Mutating a minibinder against a FadR/GntR family transcriptional regulator

The target is a FadR/GntR family transcriptional regulator from Gammaproteobacteria, possibly a single domain of it: VGTYALEPSGGGDFRVDPADIATVRDVLVLLELRVCLESEAAGLAAVRRSETQLAEMRRALDAFKSALDSGGDTITPDFQFHLLVSQSTDNRYFADLMSHLG

The starting minibinder: MKKLLKKSVKAALKVLDNGGSPSEAAAAAHDFAKKVLKKKAKKGEDDEDLLSAHYDISAIFHILEGSEDPEEFKKLLEELLEELEEEE

Predicted structure:
């Protein structure tokens, strides 16, 4: 049941081929794409989010800032914030694409 | 963003040069990025910009760390640094 989302047979799994210098450039161009997607997702979420979703985003942001200040775990709240933004776009392709990118 | 990424890559390379693992190198890059972002937060940098920069750094090192081979990881970091310096 829990294994269906983690199917190892192909999708979304980044493996860096040691002989392929294009792989590094692929990382850089994926970053450009991710920035564009994230910016658009934030704009859509600002319009389409529910009040509950906004509250969840605020909690994740507050957790990130607290962790940054204390030197704690910033990774979990950062991931949570960006996931919530993607989910708040009312467009499942944003969530799917962001999941594959990172 | 590119300045922060460049410096984070250099922090990771120092760890690898001293015999550290890819995991330890990625941790050093994260620690460096967190210190810079903490300073930016105190200077009033926009919270969404801080989150975006942190997320991008995390995603890049997660992807690069996937090689699991220290020699490959170092080679990829050196190539990434070279690409970033071409934009000057």
């Amino acid at each position: 049941v829990g294994t269906y989302a983690l199917e190892p047979s192909g999708g979304g799994d980044f493996r860096v081929d040691p002989a392929d210098i294009a792989t590094v450039r692929d990382v850089l161009v994926l970053l450009e794409l991710r920035v564009c997607l994230e910016s658009e997702a934030a704009g859509l979420a600002a319009v389409r989010r529910s009040e509950t979703q906004l509250a969840e985003m605020r909690r994740a942001l507050d957790a990130f800032k607290s962790a940054l200040d204390s030197g704690g775990d910033t990774i979990t709240p950062d991931f949570q914030f960006h996931l919530l933004v993607s989910q708040s776009t009312d467009n499942r392709y944003f969530a799917d694409l962001m999941s594959h990118l990172g | 963003m590119k300045k922060l990424l460049k410096k984070s890559v250099k922090a990771a390379l120092k760890v690898l040069d001293n015999g550290g693992s890819p995991s330890e190198a990625a941790a050093a890059a994260h620690d460096f990025a967190k210190k810079v972002l903490k300073k930016k937060a105190k200077k009033g940098e926009d919270d969404e910009d801080l989150l975006s920069a942190h997320y991008d750094i995390s995603a890049i090192f997660h992807i690069l760390e996937g090689s699991e081979d220290p020699e490959e990881f170092k080679k990829l970091l050196e190539e990434l640094l070279e690409e970033l310096e071409e934009e000057e």

All structures and binding effects described here are predictions, and none has been measured.

1. K42H/L50V ranks about level with the starting design. On the binder's second helix, His42 hydrogen-bonds to target Asp69, which the lysine only grazes. On the third helix, Val50 sits more firmly against target Phe64 than the leucine does. These closer contacts bring no net gain, so the starting sequence remains the working design.

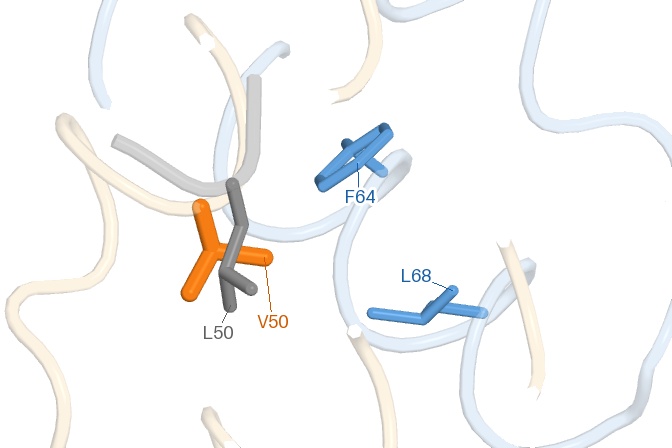
L50V beside target Phe64 and Leu68, with the old side chain in gray, the new one in orange and target residues in blue. Each close-up shows one of several predicted models, with close polar atoms joined by dashes; the discussion ignores those that don't recur across predictions.

2. With A59V/E79K, the ranking is essentially unchanged. Ala59, on the third helix, just reaches target Arg34, and valine makes equally faint contact with target Leu31 and Leu101. On the fourth helix, replacing Glu79 with lysine loosens the contact with target Val24. Neither new side chain engages much of the surface, and neither is kept.

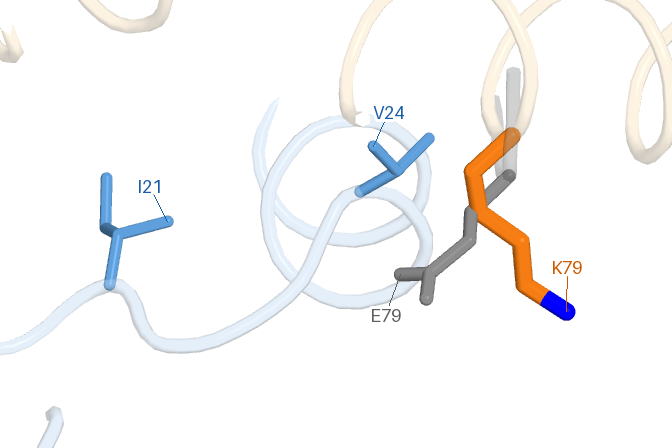
E79K with target Ile21 and Val24.

3. K38H/L76A ranks far lower and is discarded. In the working design, Lys38 on the second helix lies along target Leu68 and Asp69 and hydrogen-bonds to the Asp69 backbone, while Leu76 on the fourth helix covers target Val24. The candidate cannot be placed reliably on the target, so its contacts are unknown. Disturbing two separate parts of the interface at once may be too much, but the mutations' shares cannot be separated.

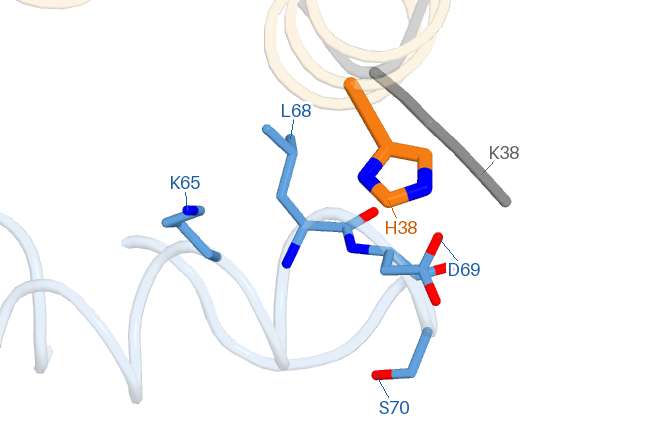
K38H, overlaid on the working design's pose, with target Lys65, Leu68, Asp69 and Ser70.

4. D47M/E72M is computed to be favorable and becomes the working design. Asp47, on the third helix, forms a salt bridge with target Lys65 and touches target Leu61. Methionine gives up the charge pair but stays against both residues and adds target Phe64, a plausible fit for a flexible, nonpolar side chain. On the fourth helix, Met72 brushes target Ile21 and Ala22, where glutamate has no lasting contact. Binder Glu79 also gains a hydrogen bond to the backbone of target Val24. Either mutation could be responsible for the improvement.

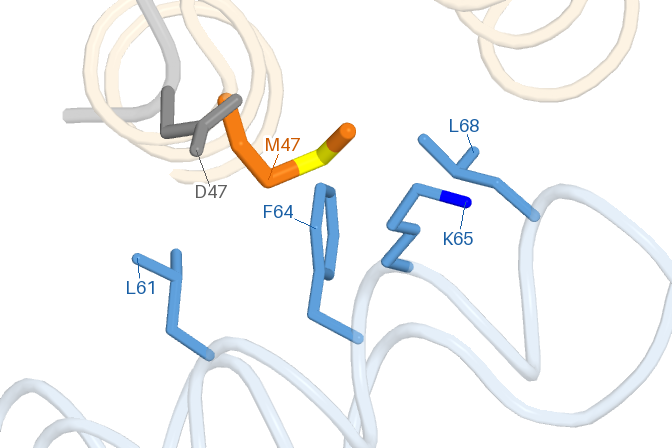
D47M among target Leu61, Phe64, Lys65 and Leu68.

5. K38A/I60L makes no appreciable difference and is not kept. Ala38 loses the lysine's hydrogen bond to target Asp69 and rests against target Leu68. On the third helix, Leu60 only skims target Val27 and Leu31, whereas isoleucine sits firmly on Leu31. Binder Ile63 picks up target Leu31 and Arg34, which may compensate. The Lys38 hydrogen bond appears dispensable in this setting.

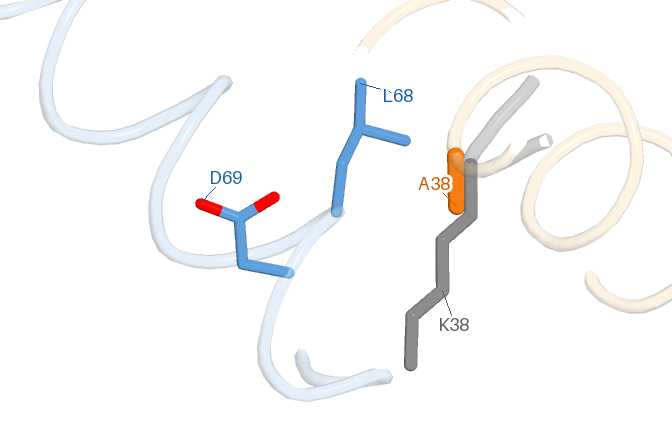
K38A next to target Leu68 and Asp69.

6. M47D/Y55K ranks alongside the working design, which stays as it is. Asp47 recovers its salt bridge to target Lys65 and lets go of target Phe64. On the third helix, Tyr55 hydrogen-bonds to target Arg34 and touches target Glu38, Asp78, His82 and Met98. Lysine loses that bond and the Met98 contact and brings a positive charge near Arg34, though the acidic Glu38 and Asp78 may offset this. The tie cautions against crediting Met47 alone for the gain in candidate 4.

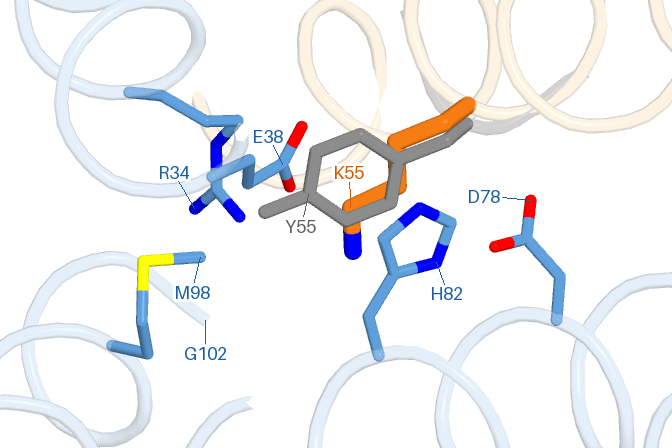
Y55K with target Arg34, Glu38, Asp78, His82 and Met98.

7. L51S/Y55F ranks higher, and both mutations enter the working design. Leu51, on the third helix, lies among target Leu61, Phe64, Asp78, Phe81 and His82. The smaller serine keeps Phe64 and hydrogen-bonds to Asp78 and His82, so it may suit the polar side of this pocket better. Phe55 lacks the tyrosine hydroxyl that bonds to target Arg34, but it leans against that arginine, reaches target Phe79 and keeps its backbone hydrogen bond to Asp78. The gain belongs to the pair.

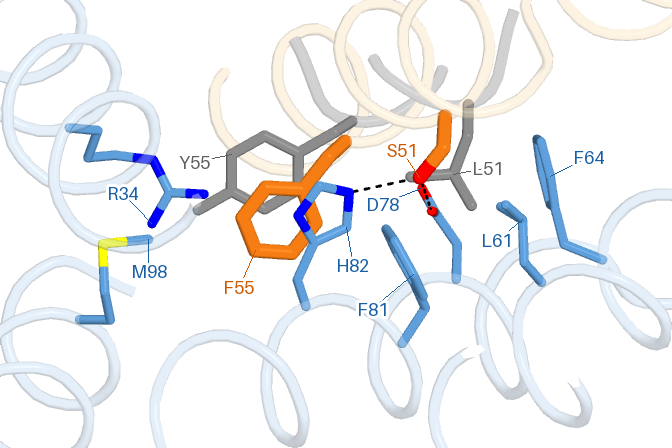
L51S/Y55F amid target Arg34, Phe64, Asp78, Phe81 and His82.

8. S52F/E79L is computed to be unfavorable and is dropped. Ser52, on the third helix, hardly reaches target His82, while phenylalanine presses against both His82 and target Glu38. Leu79 spreads over target Val16, Asp20 and Val24 but cannot make the glutamate's hydrogen bond to the Val24 backbone. Binder Ala59 and Ile63 also lose target Arg34 and Leu30, respectively. Placing nonpolar groups against acidic residues may cost more than the added contact returns.

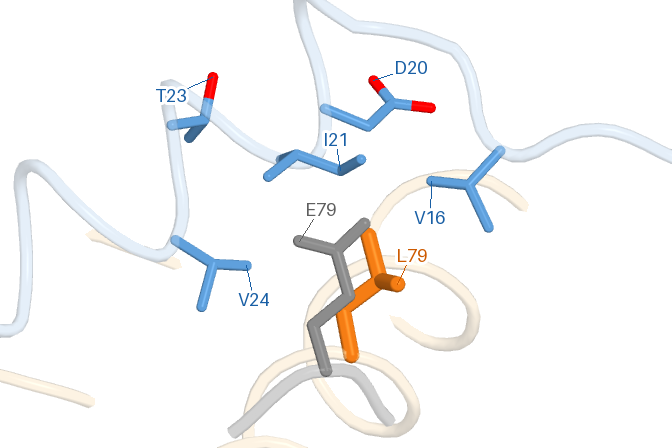
E79L near target Val16, Asp20 and Val24.

9. For D56N/I60V, the computed effect is neutral, and neither mutation is carried forward. Both positions lie on the third helix and touch target Leu31 before and after, so this patch seems to tolerate losing a charge at 56 and a methyl group at 60. The hydrogen bond from binder Glu79 to target Val24 disappears without an evident penalty.

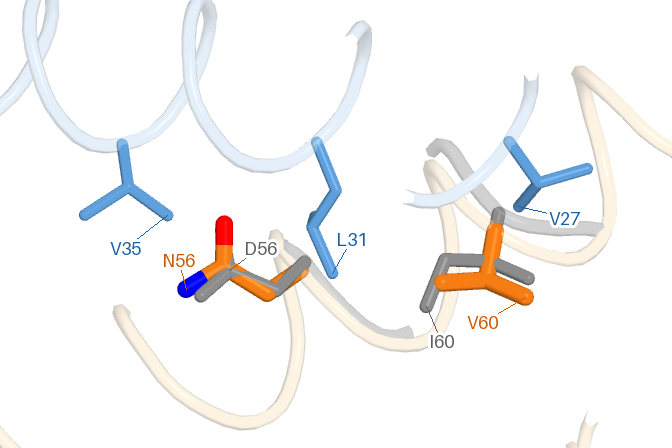
D56N/I60V facing target Val27, Leu31 and Val35.

10. L37V/L76A ranks lower, leaving the working design unchanged. Valine at 37, on the second helix, still meets target Leu68, although binder Lys34 no longer does. Leu76 now rests on target Thr23, and alanine gives this up for a glancing contact with target Val24. Binder Glu79 loses its hydrogen bond to Val24, and binder Leu80 its contact there. Both candidates containing L76A have fallen, which suggests that the fourth helix needs some bulk here, though each carries a second mutation.

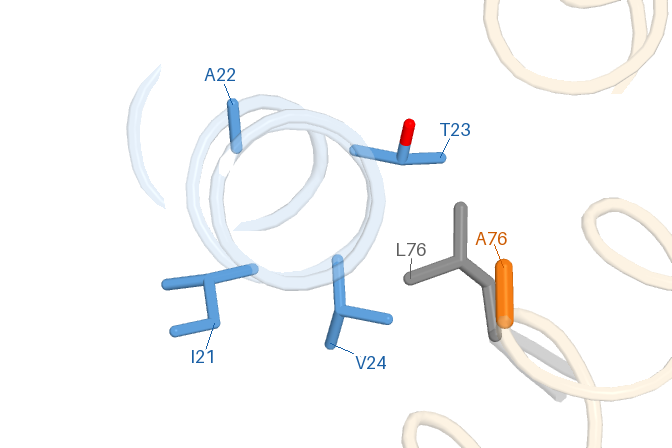
L76A beside target Ile21, Ala22, Thr23 and Val24.

11. The pair M47I/S51Q is computed to be unfavorable and is set aside. Ile47 touches the same target residues as methionine: Leu61, Phe64 and Lys65. Gln51 adds contact with target Leu61 and Phe81 but loses the serine's hydrogen bonds to target Asp78 and His82. Binder Phe55 also slips off target Phe79, and binder Asp56 off target Leu31. Position 51 is the likelier cause, with polarity perhaps helping only when the side chain has the right length.

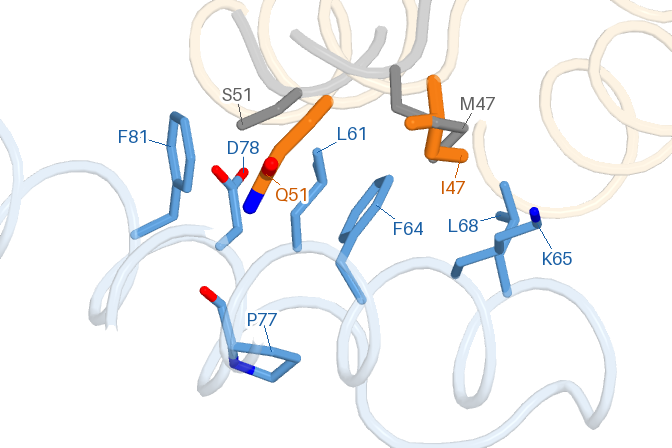
M47I/S51Q with target Leu61, Phe64, Lys65, Asp78 and Phe81.

12. E48H/L76E ranks below the working design and is not adopted. On the third helix, His48 settles against target Phe81, which the glutamate only brushes. Glu76 keeps the leucine's contact with target Thr23 but brings a charge to a largely nonpolar stretch, a possible source of the loss. Binder Ile63 also parts from target Leu30, and the hydrogen bond from binder Glu79 to target Val24 goes.

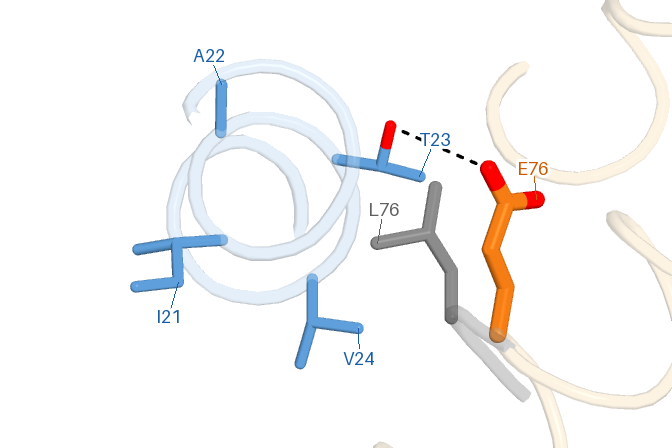
L76E alongside target Ile21, Ala22, Thr23 and Val24.

13. With I63L/E79M, the design ranks lower, so both are left behind. Ile63, on the third helix, fits against target Ile21 and Leu30. Leucine, the same size but branched differently, leaves both and only grazes target Leu101. Met79 stays on target Val24 without the backbone hydrogen bond. That bond is lost harmlessly in candidate 9, so side-chain shape at 63 is a plausible culprit, though not an isolated one.

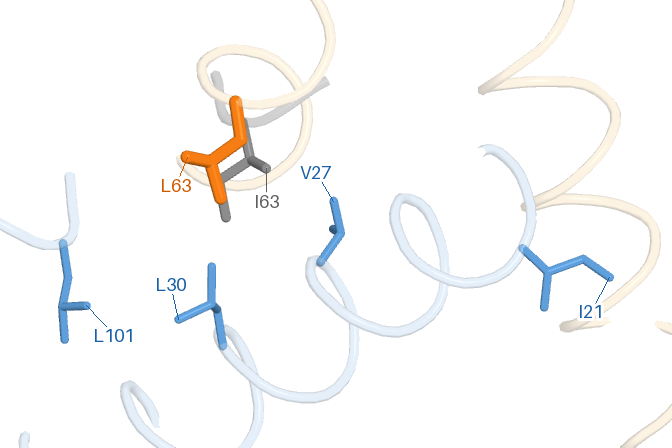
I63L among target Ile21, Val27, Leu30 and Leu101.

14. A59Y/G66A is computed to be favorable and gives the new working design. Ala59 touches only target Arg34. Tyrosine extends across target Leu30, Leu31, Arg34, Leu101 and Gly102 and hydrogen-bonds to the Leu101 backbone. Its ring appears to fill a nonpolar space that the valine of candidate 2 scarcely reaches. Further along the third helix, Ala66 firms up the glycine's faint contact with target Pro18, and alanine generally stabilizes helices better. Tyr59 makes the larger structural change, but both may contribute.

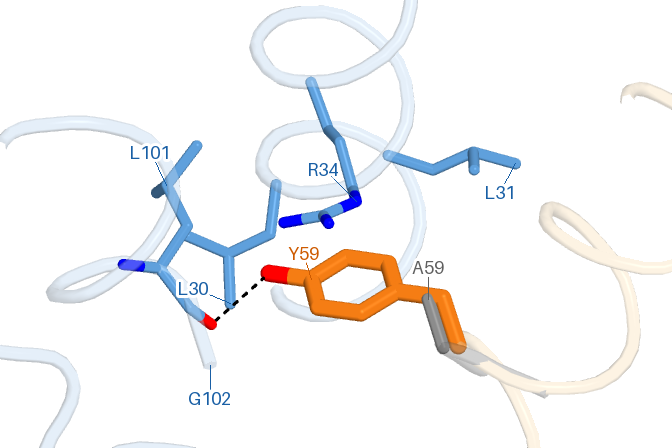
A59Y with target Leu30, Leu31, Arg34, Leu101 and Gly102.

15. I60V/E86K leaves the ranking where it is, and the working design stands. Valine again preserves the isoleucine's contact with target Leu31, and binder Leu80 gains one with target Leu28. Position 86, on the fourth helix, stays clear of the target with either charge, consistent with the lack of effect.

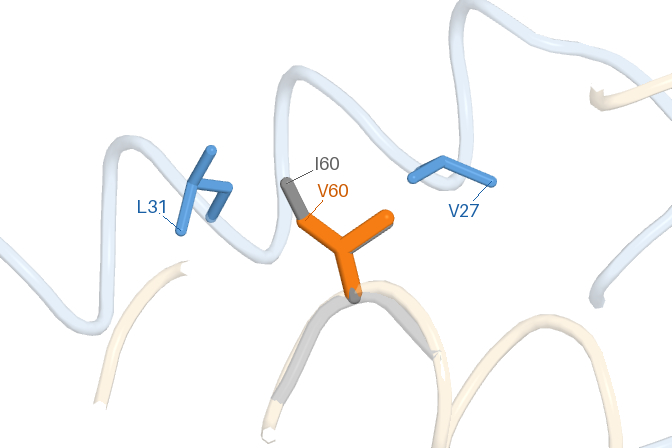
I60V opposite target Val27 and Leu31.

16. K38D/S51L ranks lower and goes no further. Asp38 keeps target Leu68 but loses the hydrogen bond to target Asp69 and sets a negative charge beside it. Leu51 regains its broad contacts at the expense of the hydrogen bonds to target Asp78 and His82, and binder Phe55 leaves target Glu38 and Phe79. A new salt bridge from binder Lys42 to Asp69 does not make up the difference. The result fits a preference for serine at 51, although charge repulsion could also explain it.

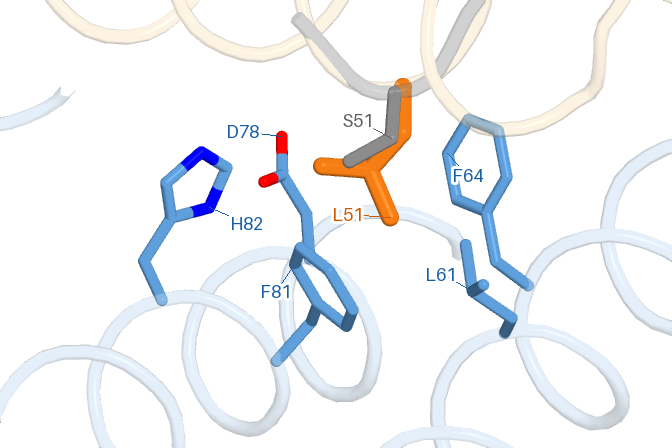
S51L within reach of target Leu61, Phe64, Asp78, Phe81 and His82.

17. A41M/S67R is computed to be roughly neutral and is not kept. On the second helix, Met41 spans target Lys65, Leu68 and Asp69, where alanine just reaches Leu68. In the loop after the third helix, Ser67 makes no lasting contact, whereas arginine hydrogen-bonds to the backbones of target Pro18, Ala19 and Ile21. Binder Ile63 meanwhile loses target Ile21 and Leu30, which may cancel the additions.

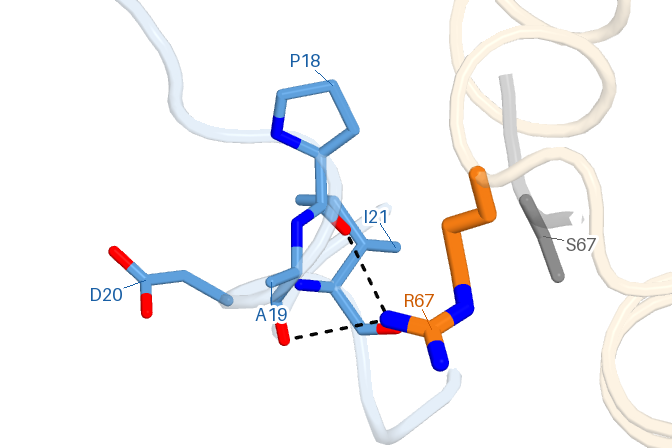
S67R with target Pro18, Ala19, Asp20 and Ile21.

18. L76M/E86K ranks on a par with the working design, which is retained. Methionine keeps the leucine's contact with target Thr23 and extends to target Ala22 and Val24, while position 86 remains out of contact. Set beside the alanine and glutamate candidates, this suggests that position 76 accepts a sizeable nonpolar side chain without requiring leucine itself.

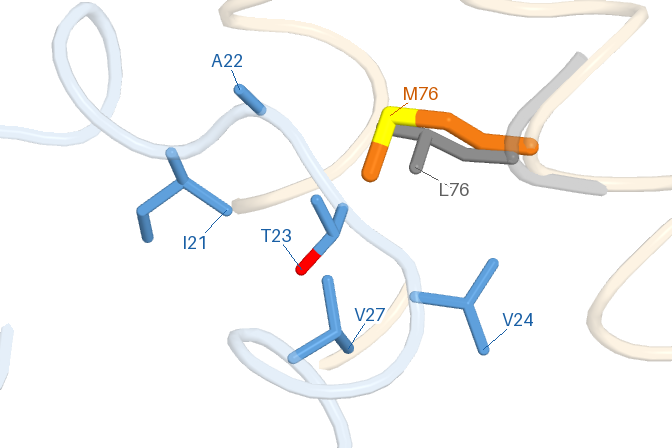
L76M against target Ala22, Thr23 and Val24.

19. K6R/A41M produces no clear change in rank, and neither mutation is taken up. Position 6, on the first helix, is off the interface as lysine or arginine. Met41 again replaces a light touch on target Leu68 with contact across target Lys65, Leu68 and Asp69. The contacts do not explain why this extra coverage brings no benefit.

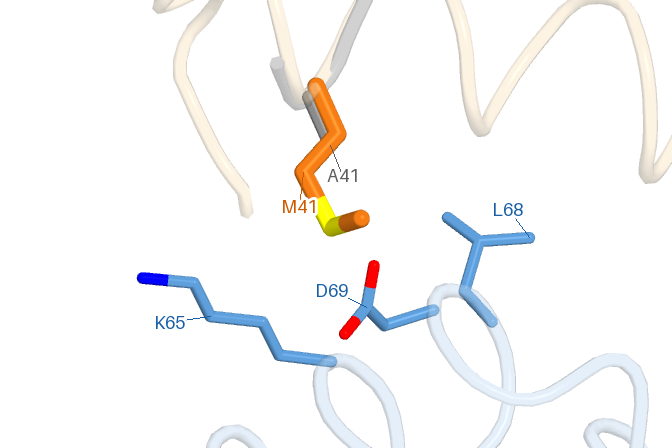
A41M by target Lys65, Leu68 and Asp69.

The best design is the one from candidate 14, carrying D47M/L51S/Y55F/A59Y/G66A/E72M. It ranks far higher than the start, and its interface is predicted with confidence.

Final sequence: MKKLLKKSVKAALKVLDNGGSPSEAAAAAHDFAKKVLKKKAKKGEDMEDLSSAHFDISYIFHILEASEDPEMFKKLLEELLEELEEEE

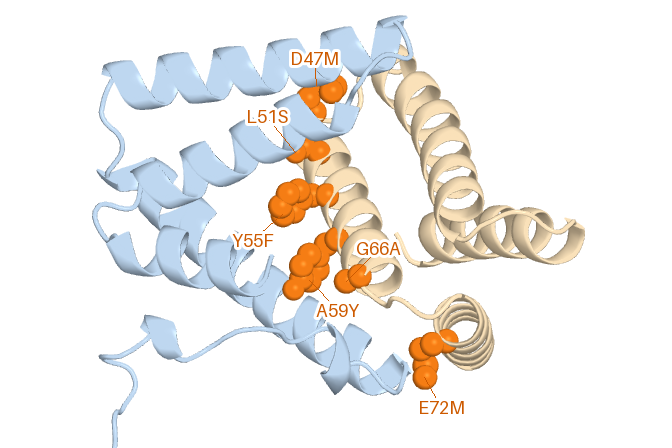
The final complex, with the target in pale blue, the binder in pale orange and side chains that differ from the start as orange spheres.

For this target, the predictions favor an interface built on the binder's third helix. At its center, a small polar Ser51 hydrogen-bonds to target Asp78 and His82, and His54, which is never mutated, bonds to target Thr74 and Asp78. Aromatic side chains follow: Phe55 beside target Arg34 and Phe79, and Tyr59 reaching target Leu30, Leu31 and the Leu101 backbone. Nonpolar residues complete the helix, with Met47 on target Leu61 and Phe64, isoleucine or valine at 60 on target Leu31, Ile63 on target Ile21 and Leu30, and Ala66 on target Pro18.

The neighboring helices hold the edges. Binder Lys34, Leu37 and Lys38 cover target Leu68 and its surroundings, while binder Met72, Leu76, Glu79 and Leu80 follow the target from Ala22 to Val24. Leucine and methionine fare about equally at 76.

The predictions argue against larger side chains at 51, alanine or glutamate at 76, leucine at 63, histidine or aspartate at 38, and nonpolar replacements for Glu79. Each of these comes from paired mutations, so the individual assignments are inferences. Extra contact at the rim, as with Met41 or Arg67, brings no computed gain, and the designs that rank highest are those that match shape and polarity along the third helix.